Editing a nanobody against an ArsR family regulator

The target is an ArsR family transcriptional regulator from Bacillales, possibly just one domain of the full protein. The site is a largely helical surface bordered by strands and loops, rich in positively charged side chains. The binder is a nanobody of 116 residues, numbered sequentially along its chain. Every structure and binding outcome here is computed, not measured.

Target sequence: MENFECRNTEVVLEKFQVVTPIFQALGDENRQQIIMLLLESKQMNVTQITDKMEISRPAVSHHLKILRQAELIVSDRHGKEIFYSIIAGEFLKQVKDLLQAIESNY

Starting nanobody: EVQLVESGGGQVETGGSLRLSCQASGSVSDIEAMAWFRQRPGKEREFVATIDWDDGKTTYGSSVKGRFTISRDNAKSTVYLQMNSLKPEDTAVYYCYAMEGDDESWGQGTQVTVSS

Predicted structure:
């Protein structure tokens, strides 16, 4: 932010840019289902997720990669298994910040 | 690092057949499964078929089940997709995919065009 007054559209645009990857990653029904499973179970491996979905193991693995790249989940290796869990709170904060920026400019 | 190279795409008439192949190289011991995905014009990439690297179990997408067969060459790190009874809606770029723990590898894709 430079010397000019804080402008509505510039602040809102910055917040949109921050949340865009989140919306892109969550704009798929299978990825939404994976998020719901991880909210309920704290952490799951690919086999556990696949057993509760109607898509293939490679498709689940690909969706998990998309969610990881959007920083919505993390993976953690415990021995021979890889477990996935949601990154708590961060995406909610970013969405709340966008909503507040929009509301502040009414 | 796993590298994947597809081949075998082309143009064929409705009802025809094509066979795609995908050769894996590099760190192939990390592969847990190989699969084919496809991307139809204006659509997201969708699952087509997979074969588990250890036990050879296969799974198919509902739109291709009974028409497509995935197989592998045990002597080489190569998988095949036999596509029979092709329809215009099978027109897409077909991508080879390898599942490697929490990572993945994709081929560059090969075009399949099914004409009326």
């Amino acid at each position: 932010m430079e010397n000019f007054e804080c402008r509505n559209t510039e602040v809102v645009l910055e917040k949109f840019q921050v949340v865009t990857p989140i919306f892109q990653a969550l704009g798929d029904e299978n990825r939404q289902q994976i998020i719901m499973l991880l909210l309920e179970s704290k952490q799951m491996n690919v086999t556990q997720i696949t057993d509760k979905m109607e898509i293939s193991r490679p498709a689940v693995s690909h969706h998990l990669k998309i969610l990881r790249q959007a920083e919505l989940i993390v993976s953690d290796r415990h021995g021979k298994e890889i477990f996935y869990s949601i990154i708590a709170g961060e995406f909610l904060k970013q969405v709340k910040d966008l909503l507040q920026a929009i509301e502040s400019n009414y | 690092e796993v590298q994947l190279v597809e081949s075998g795409g082309g143009q064929v008439e409705t009802g025809g057949s094509l066979r795609l192949s995908c050769q894996a190289s590099g760190s192939v011991s990390d592969i847990e499964a190989m699969a084919w995905f496809r991307q139809r014009p204006g659509k997201e990439r969708e699952f087509v078929a997979t074969i588990d690297w250890d036990d050879g179990k296969t799974t198919y997408g509902s739109s291709v089940k009974g028409r497509f067969t995935i197989s592998r060459d045990n002597a080489k790190s190569t998988v095949y997709l036999q596509m029979n009874s092709l329809k215009p809606e099978d027109t897409a770029v077909y991508y080879c995919y390898a599942m490697e723990g929490d990572d993945e590898s994709w081929g560059q894709g090969t075009q399949v065009t099914v004409s009326s």

At the start, the binder's Ala35, Phe37, Thr50 and Tyr97 gather around the target's Pro58. The binder's CDR3 loop reaches the target's His62, Lys65 and Arg68, while Glu32 in CDR1 pairs with the target's Arg57. A script chooses the edits, building each variant on the best design so far.

Within the binder, Asp103Ile is predicted to decrease affinity sharply. This CDR3 aspartate forms a salt bridge with the target's Lys65, and with isoleucine the complex has no reliable arrangement. A branched, oily side chain may be a poor neighbor for the lysine as the loop lies here.

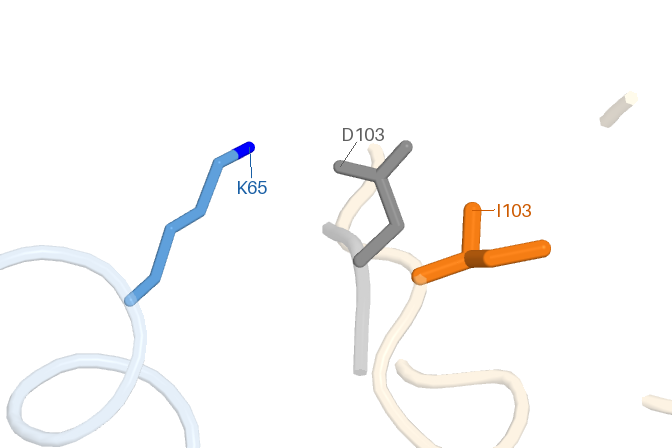
Asp103Ile near the target's Lys65, with the old side chain in gray, the new one in orange and target residues in blue. Throughout, dashed lines are the polar contacts of just the one model drawn; the text counts only contacts that most of the models share.

If Tyr97Ile/Met99Arg is applied, binding is expected to go down. In CDR3, Tyr97 rests against the target's Pro58 and His62 and hydrogen bonds to the Pro58 backbone, while Met99 touches the target's Val46, Arg57 and Ser61. The variant docks differently, with Ile97 making no consistent contact and Arg99 pressed against the like-charged Arg57. Lost packing and repulsion are both plausible costs, but their shares cannot be separated.

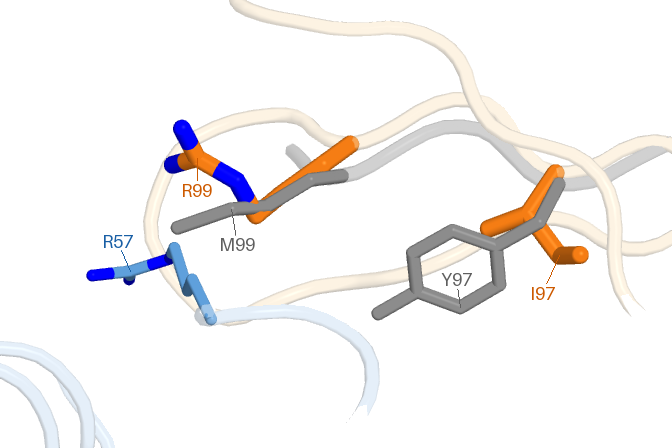
Tyr97Ile/Met99Arg beside the target's Arg57, with the old binder laid onto the new pose.

For Glu104Asp, the computed call is that binding is down. This CDR3 glutamate hydrogen bonds to the target's His62 and lies along its Lys65. Aspartate keeps the charge but only grazes the target's Ser61, so it may be too short from this position. The binder shifts and gains contacts elsewhere, evidently without making up the loss.

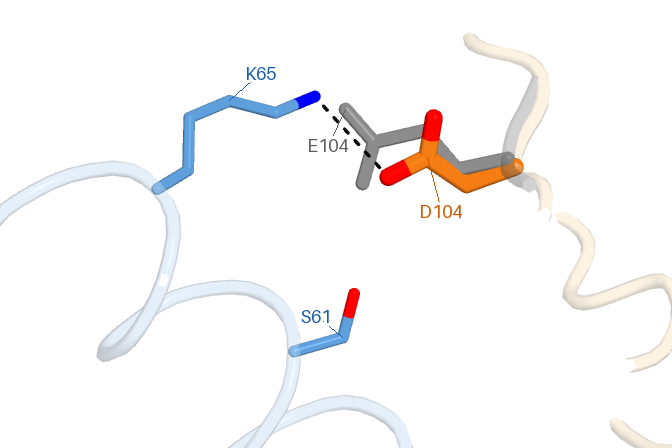
Glu104Asp with the target's Ser61 and Lys65, the old binder laid onto the new pose.

What Ala35Tyr produces is much weaker predicted binding. The small CDR1 alanine sits directly against the target's Pro58, and the tyrosine version yields no dependable docking. There is probably no room for an aromatic ring.

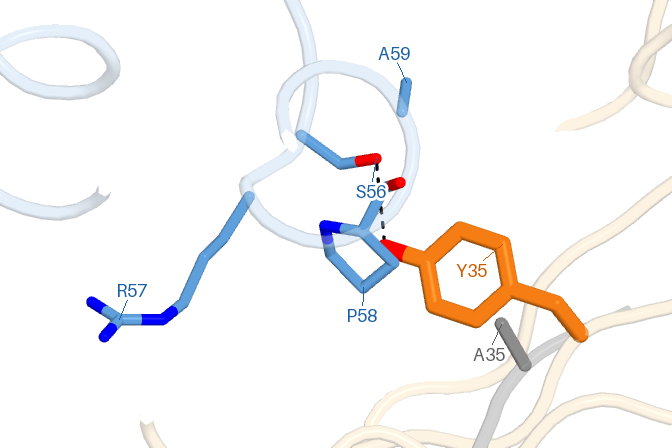
Ala35Tyr with the target's Ser56, Arg57, Pro58 and Ala59.

The Asp102Trp variant is modelled to bind far less tightly than the best design so far. Asp102, in CDR3, forms a salt bridge with the target's Arg68, hydrogen bonds to its Ser75 and nestles against its Ile82 and Tyr84. Tryptophan leaves the binder's placement uncertain, plausibly because it puts uncharged bulk where a compact acid fits.

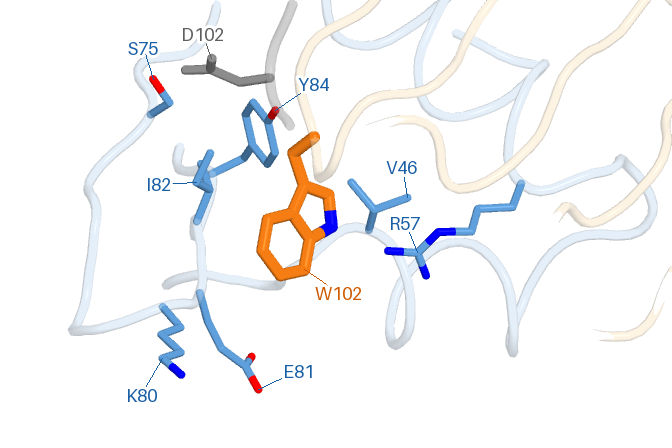
Asp102Trp among target residues including Ser75, Ile82 and Tyr84.

Once Glu104His is made, the predicted interaction is badly undermined. No convincing complex emerges to replace the glutamate's contacts with the target's His62 and Lys65. Histidine is stiffer and lacks the negative charge, either of which could matter beside these residues.

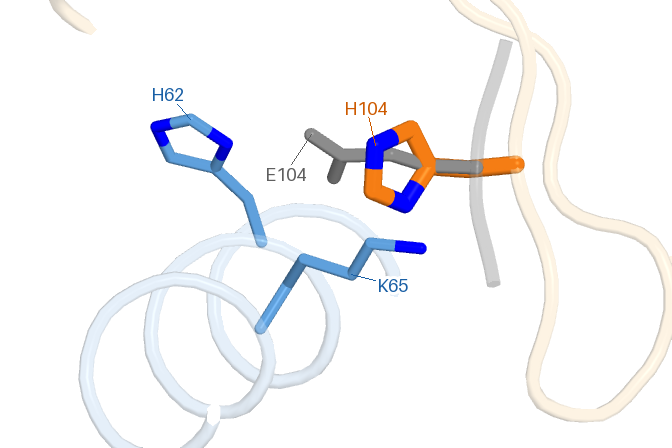
Glu104His near the target's His62 and Lys65.

The Tyr97Asn change greatly decreases the binder's computed affinity. Asparagine can hydrogen bond, but it lacks the ring that covers the target's Pro58 and His62, and the binder finds no clear position. With the earlier isoleucine variant, this suggests that the aromatic surface matters.

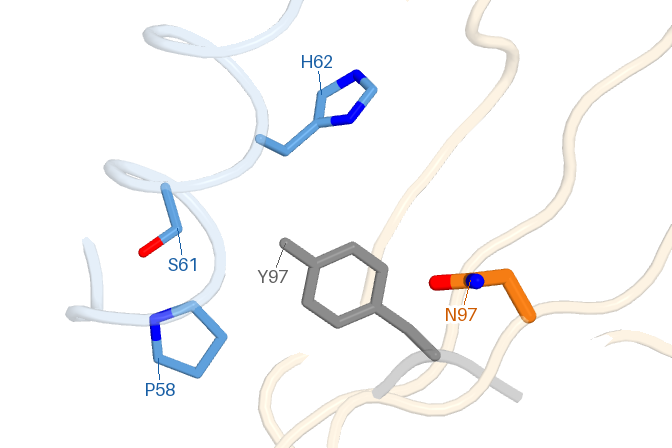
Tyr97Asn with the target's Pro58, Ser61 and His62.

If Asp103Gln is applied, predicted binding stays about flat. The bridge to the target's Lys65 disappears and glutamine finds no lasting partner, while other contacts trade off, including a new bridge from the binder's Glu44 to the target's Arg31. The Lys65 bridge thus looks dispensable, and its loss alone cannot explain the isoleucine result. The best design so far is unchanged.

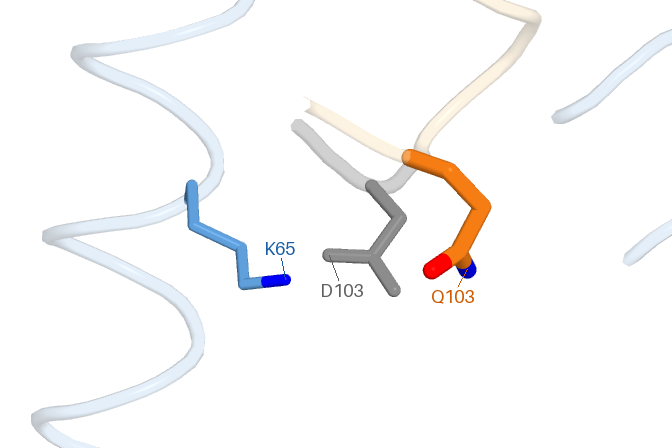
Asp103Gln near the target's Lys65.

The call for Asp102Phe is that modelled binding is far down. Phenylalanine cannot reproduce the aspartate's side-chain bonds to the target's Arg68 and Ser75, and the docking becomes unreliable. As with tryptophan, a ring seems a poor substitute for the acid, despite hydrophobic neighbors.

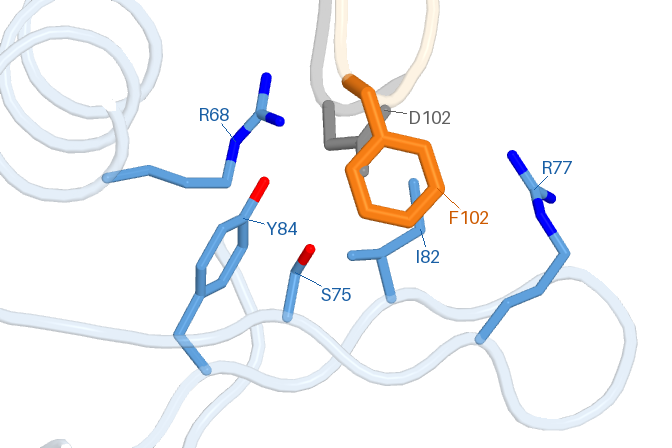
Asp102Phe with the target's Arg68, Ser75, Arg77, Ile82 and Tyr84.

Glu104Val produces weaker binding in the prediction. Valine gives up the target's His62 and Lys65 and merely brushes its Ser61. The binder moves, and its Asp102 loses a backbone hydrogen bond to the target's Arg68. In this arrangement, glutamate's combination of reach and charge appears hard to replace.

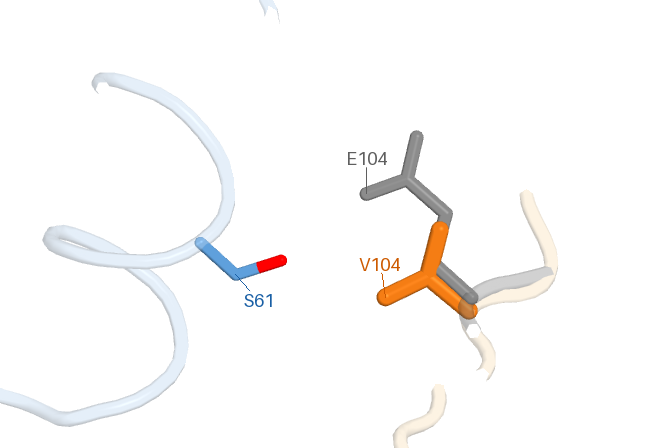
Glu104Val near the target's Ser61, with the old binder laid onto the new pose.

The Ala33Glu/Met34Tyr variant is expected to bind about as tightly as the best design so far. In CDR1, Glu33 leans on the target's Pro58, which alanine hardly reaches, while position 34 has no regular target contact before or after. The binder slides, gaining framework contacts and losing CDR3 ones in what looks like an even trade. Neither edit is kept.

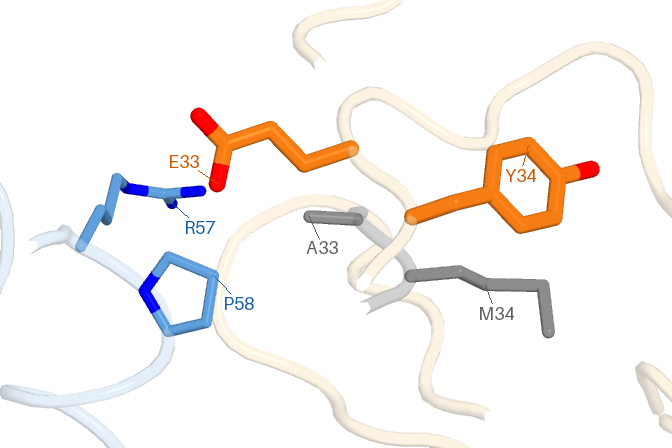
Ala33Glu/Met34Tyr with the target's Arg57 and Pro58.

Once Tyr97Phe is made, the predicted interaction is strengthened. Without the hydroxyl, the ring stays against the target's Pro58 but gives up the backbone hydrogen bond and the His62 contact. The binder resettles: its Asp102 leaves the target's Arg68, and its Asp30 gains a salt bridge to the target's Lys80. In the framework, Phe37 meets the target's His62 and Glu44 pairs with the target's Arg31, although both contacts also appear in weaker variants. Keeping the ring while releasing the hydrogen bond may permit a better overall fit. This becomes the best design so far.

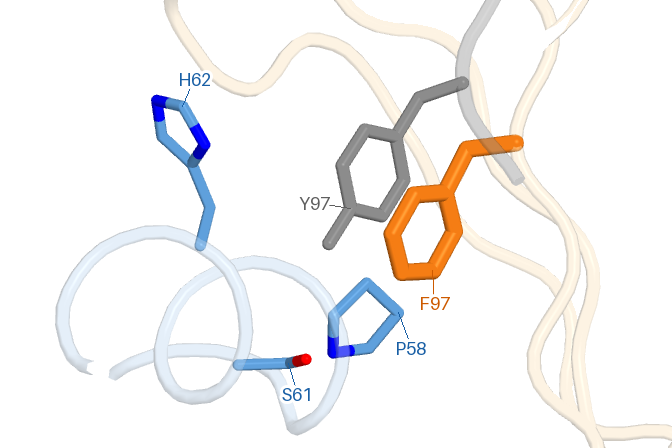
Tyr97Phe with the target's Pro58, Ser61 and His62.

Within this new binder, Ala35Ile causes a large drop in predicted affinity. Alanine still touches the target's Pro58, whereas isoleucine gives no trustworthy complex. Even a medium-sized branched side chain appears to crowd the proline.

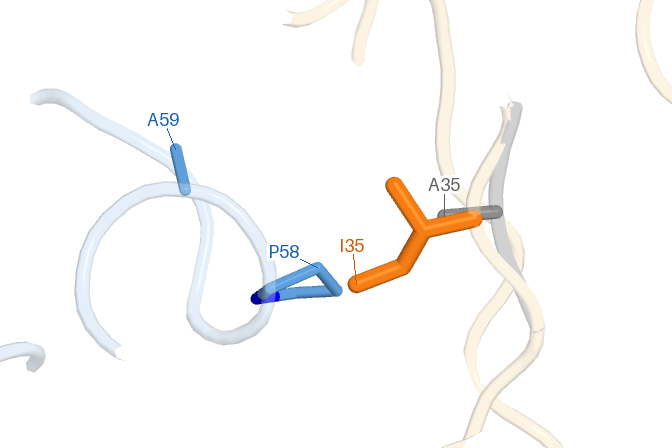
Ala35Ile with the target's Pro58 and Ala59, the variant laid onto the earlier design's pose.

If Ala35Trp is applied, binding is expected to fall steeply. Alanine's snug contact with the target's Pro58 again gives way to an unresolved placement. Tyrosine, isoleucine and tryptophan all point toward a space that holds little more than a methyl group.

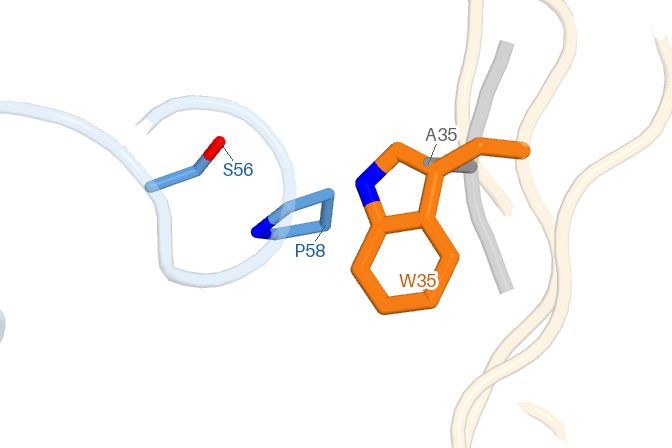
Ala35Trp with the target's Ser56 and Pro58.

For Ala33Asp/Asp103Ile, the computed call is that binding is up. Ala33 has no stable contact in the best design so far, but Asp33 bridges to the target's Arg57 and touches its Pro58. Position 103 now faces the target's strands, where isoleucine trades aspartate's salt bridge with Arg77 for packing against Arg77 and Ile82. That setting offers nonpolar surface, which may explain why an edit so costly beside Lys65 is accommodated here. Neither edit is tested alone on this design, so they share the credit, and both carry forward.

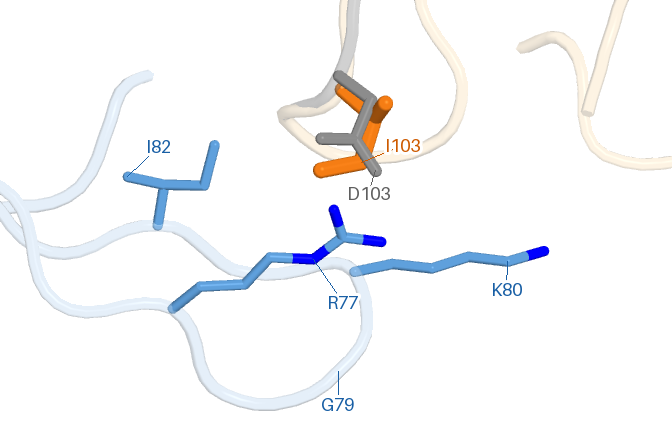
Asp103Ile with the target's Arg77, Gly79, Lys80 and Ile82.

What Asp102Ser produces is far weaker modelled binding. By now the binder's Asp102 bridges to the target's Arg57, hydrogen bonds with the backbone of its Lys80 and Ile82, and touches its Val46 and Glu81. Serine retains only a contact with Ile82, and the binder's Ile103 loses the target's Arg77. Since a small replacement fares poorly too, bulk is unlikely to be the whole problem at 102, and the carboxylate probably anchors the loop.

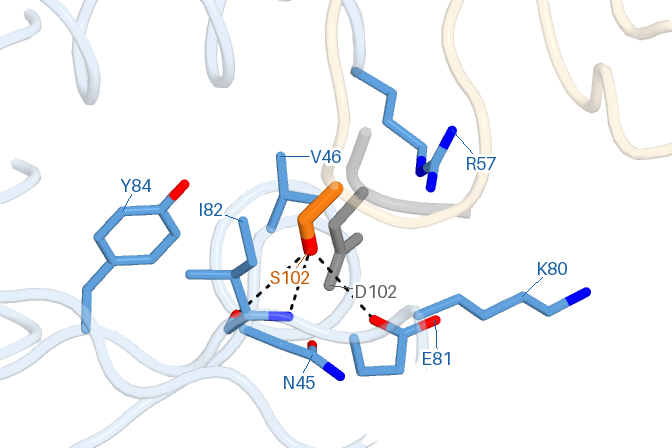
Asp102Ser among target residues including Val46, Arg57, Lys80 and Ile82.

Taken alone, Glu104Asp is now predicted to bind more tightly than the best design so far. Here the glutamate hydrogen bonds to the target's Ser61, having left His62. The shorter aspartate forms a salt bridge with the target's Lys65, and the binder's Glu100 gains another with the target's Lys80. The same edit lowered predicted binding in the starting design, so the best length for this acid seems to depend on where the loop sits. The edit is kept.

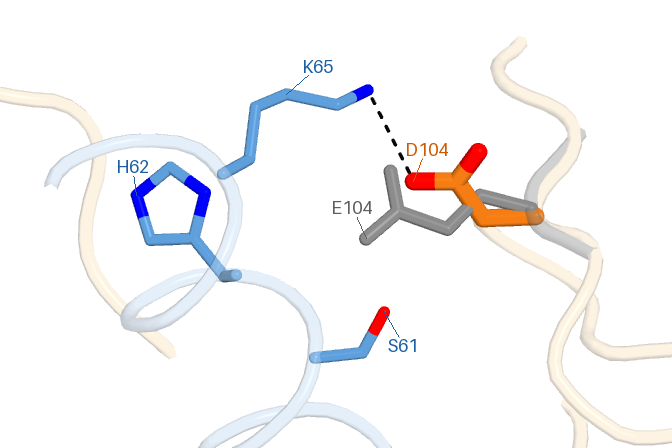
Glu104Asp with the target's Ser61, His62 and Lys65.

Once Glu32Asp is made, the predicted interaction is roughly preserved. The CDR1 glutamate bridges to the target's Arg57, which aspartate scarcely reaches, and the bridge from the binder's Glu100 to the target's Lys80 also goes. These losses do not explain the level outcome, though the binder's Asp33 and Asp102 may already satisfy Arg57. Glu32 stays.

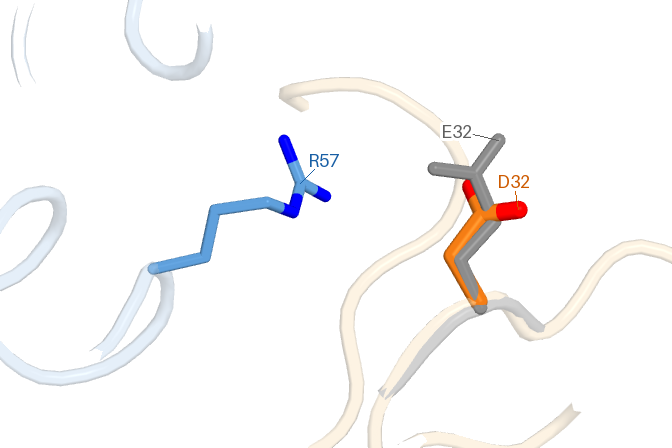
Glu32Asp near the target's Arg57.

The overall best design carries Ala33Asp/Tyr97Phe/Asp103Ile/Glu104Asp. It is predicted to bind far better than the start, with a confidently modelled interface.

Final nanobody: EVQLVESGGGQVETGGSLRLSCQASGSVSDIEDMAWFRQRPGKEREFVATIDWDDGKTTYGSSVKGRFTISRDNAKSTVYLQMNSLKPEDTAVYYCFAMEGDIDSWGQGTQVTVSS

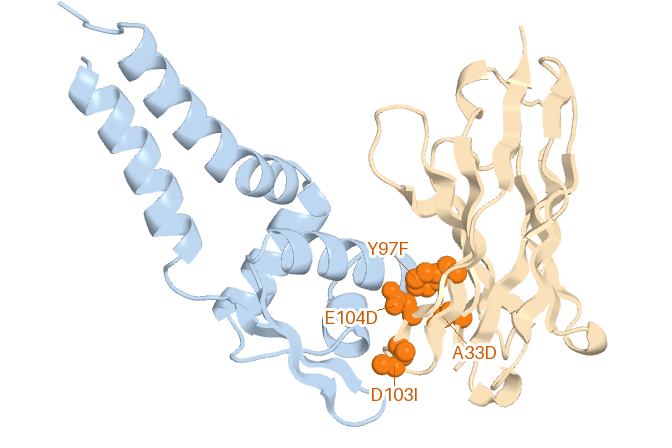
The final complex, with the target in pale blue, the binder in pale orange and the side chains that differ from the start as orange spheres.

The predictions favor a close, mostly nonpolar fit around the target's Pro58, flanked by acids. On the binder, that means a small alanine at 35 and an aromatic ring at 97, preferably phenylalanine, supported by Phe37, Thr50 and Met99. Aspartate at 102 appears central, joining Glu32 and Asp33 around the target's Arg57. With CDR3 against the target's strands, isoleucine suits 103 and aspartate at 104 reaches the target's Lys65. The binder's Asp30 and Glu100 pair with the target's Lys80, and its Glu44 with the target's Arg31.

The predictions disfavor bulk at 35, losing the ring at 97, removing the acid at 102 or 104 and, less certainly, placing a positive charge beside the target's Arg57. Their preferences at 103 and 104 depend on the rest of the design, so an edit that fares poorly in one pose can deserve another try once the loop has moved.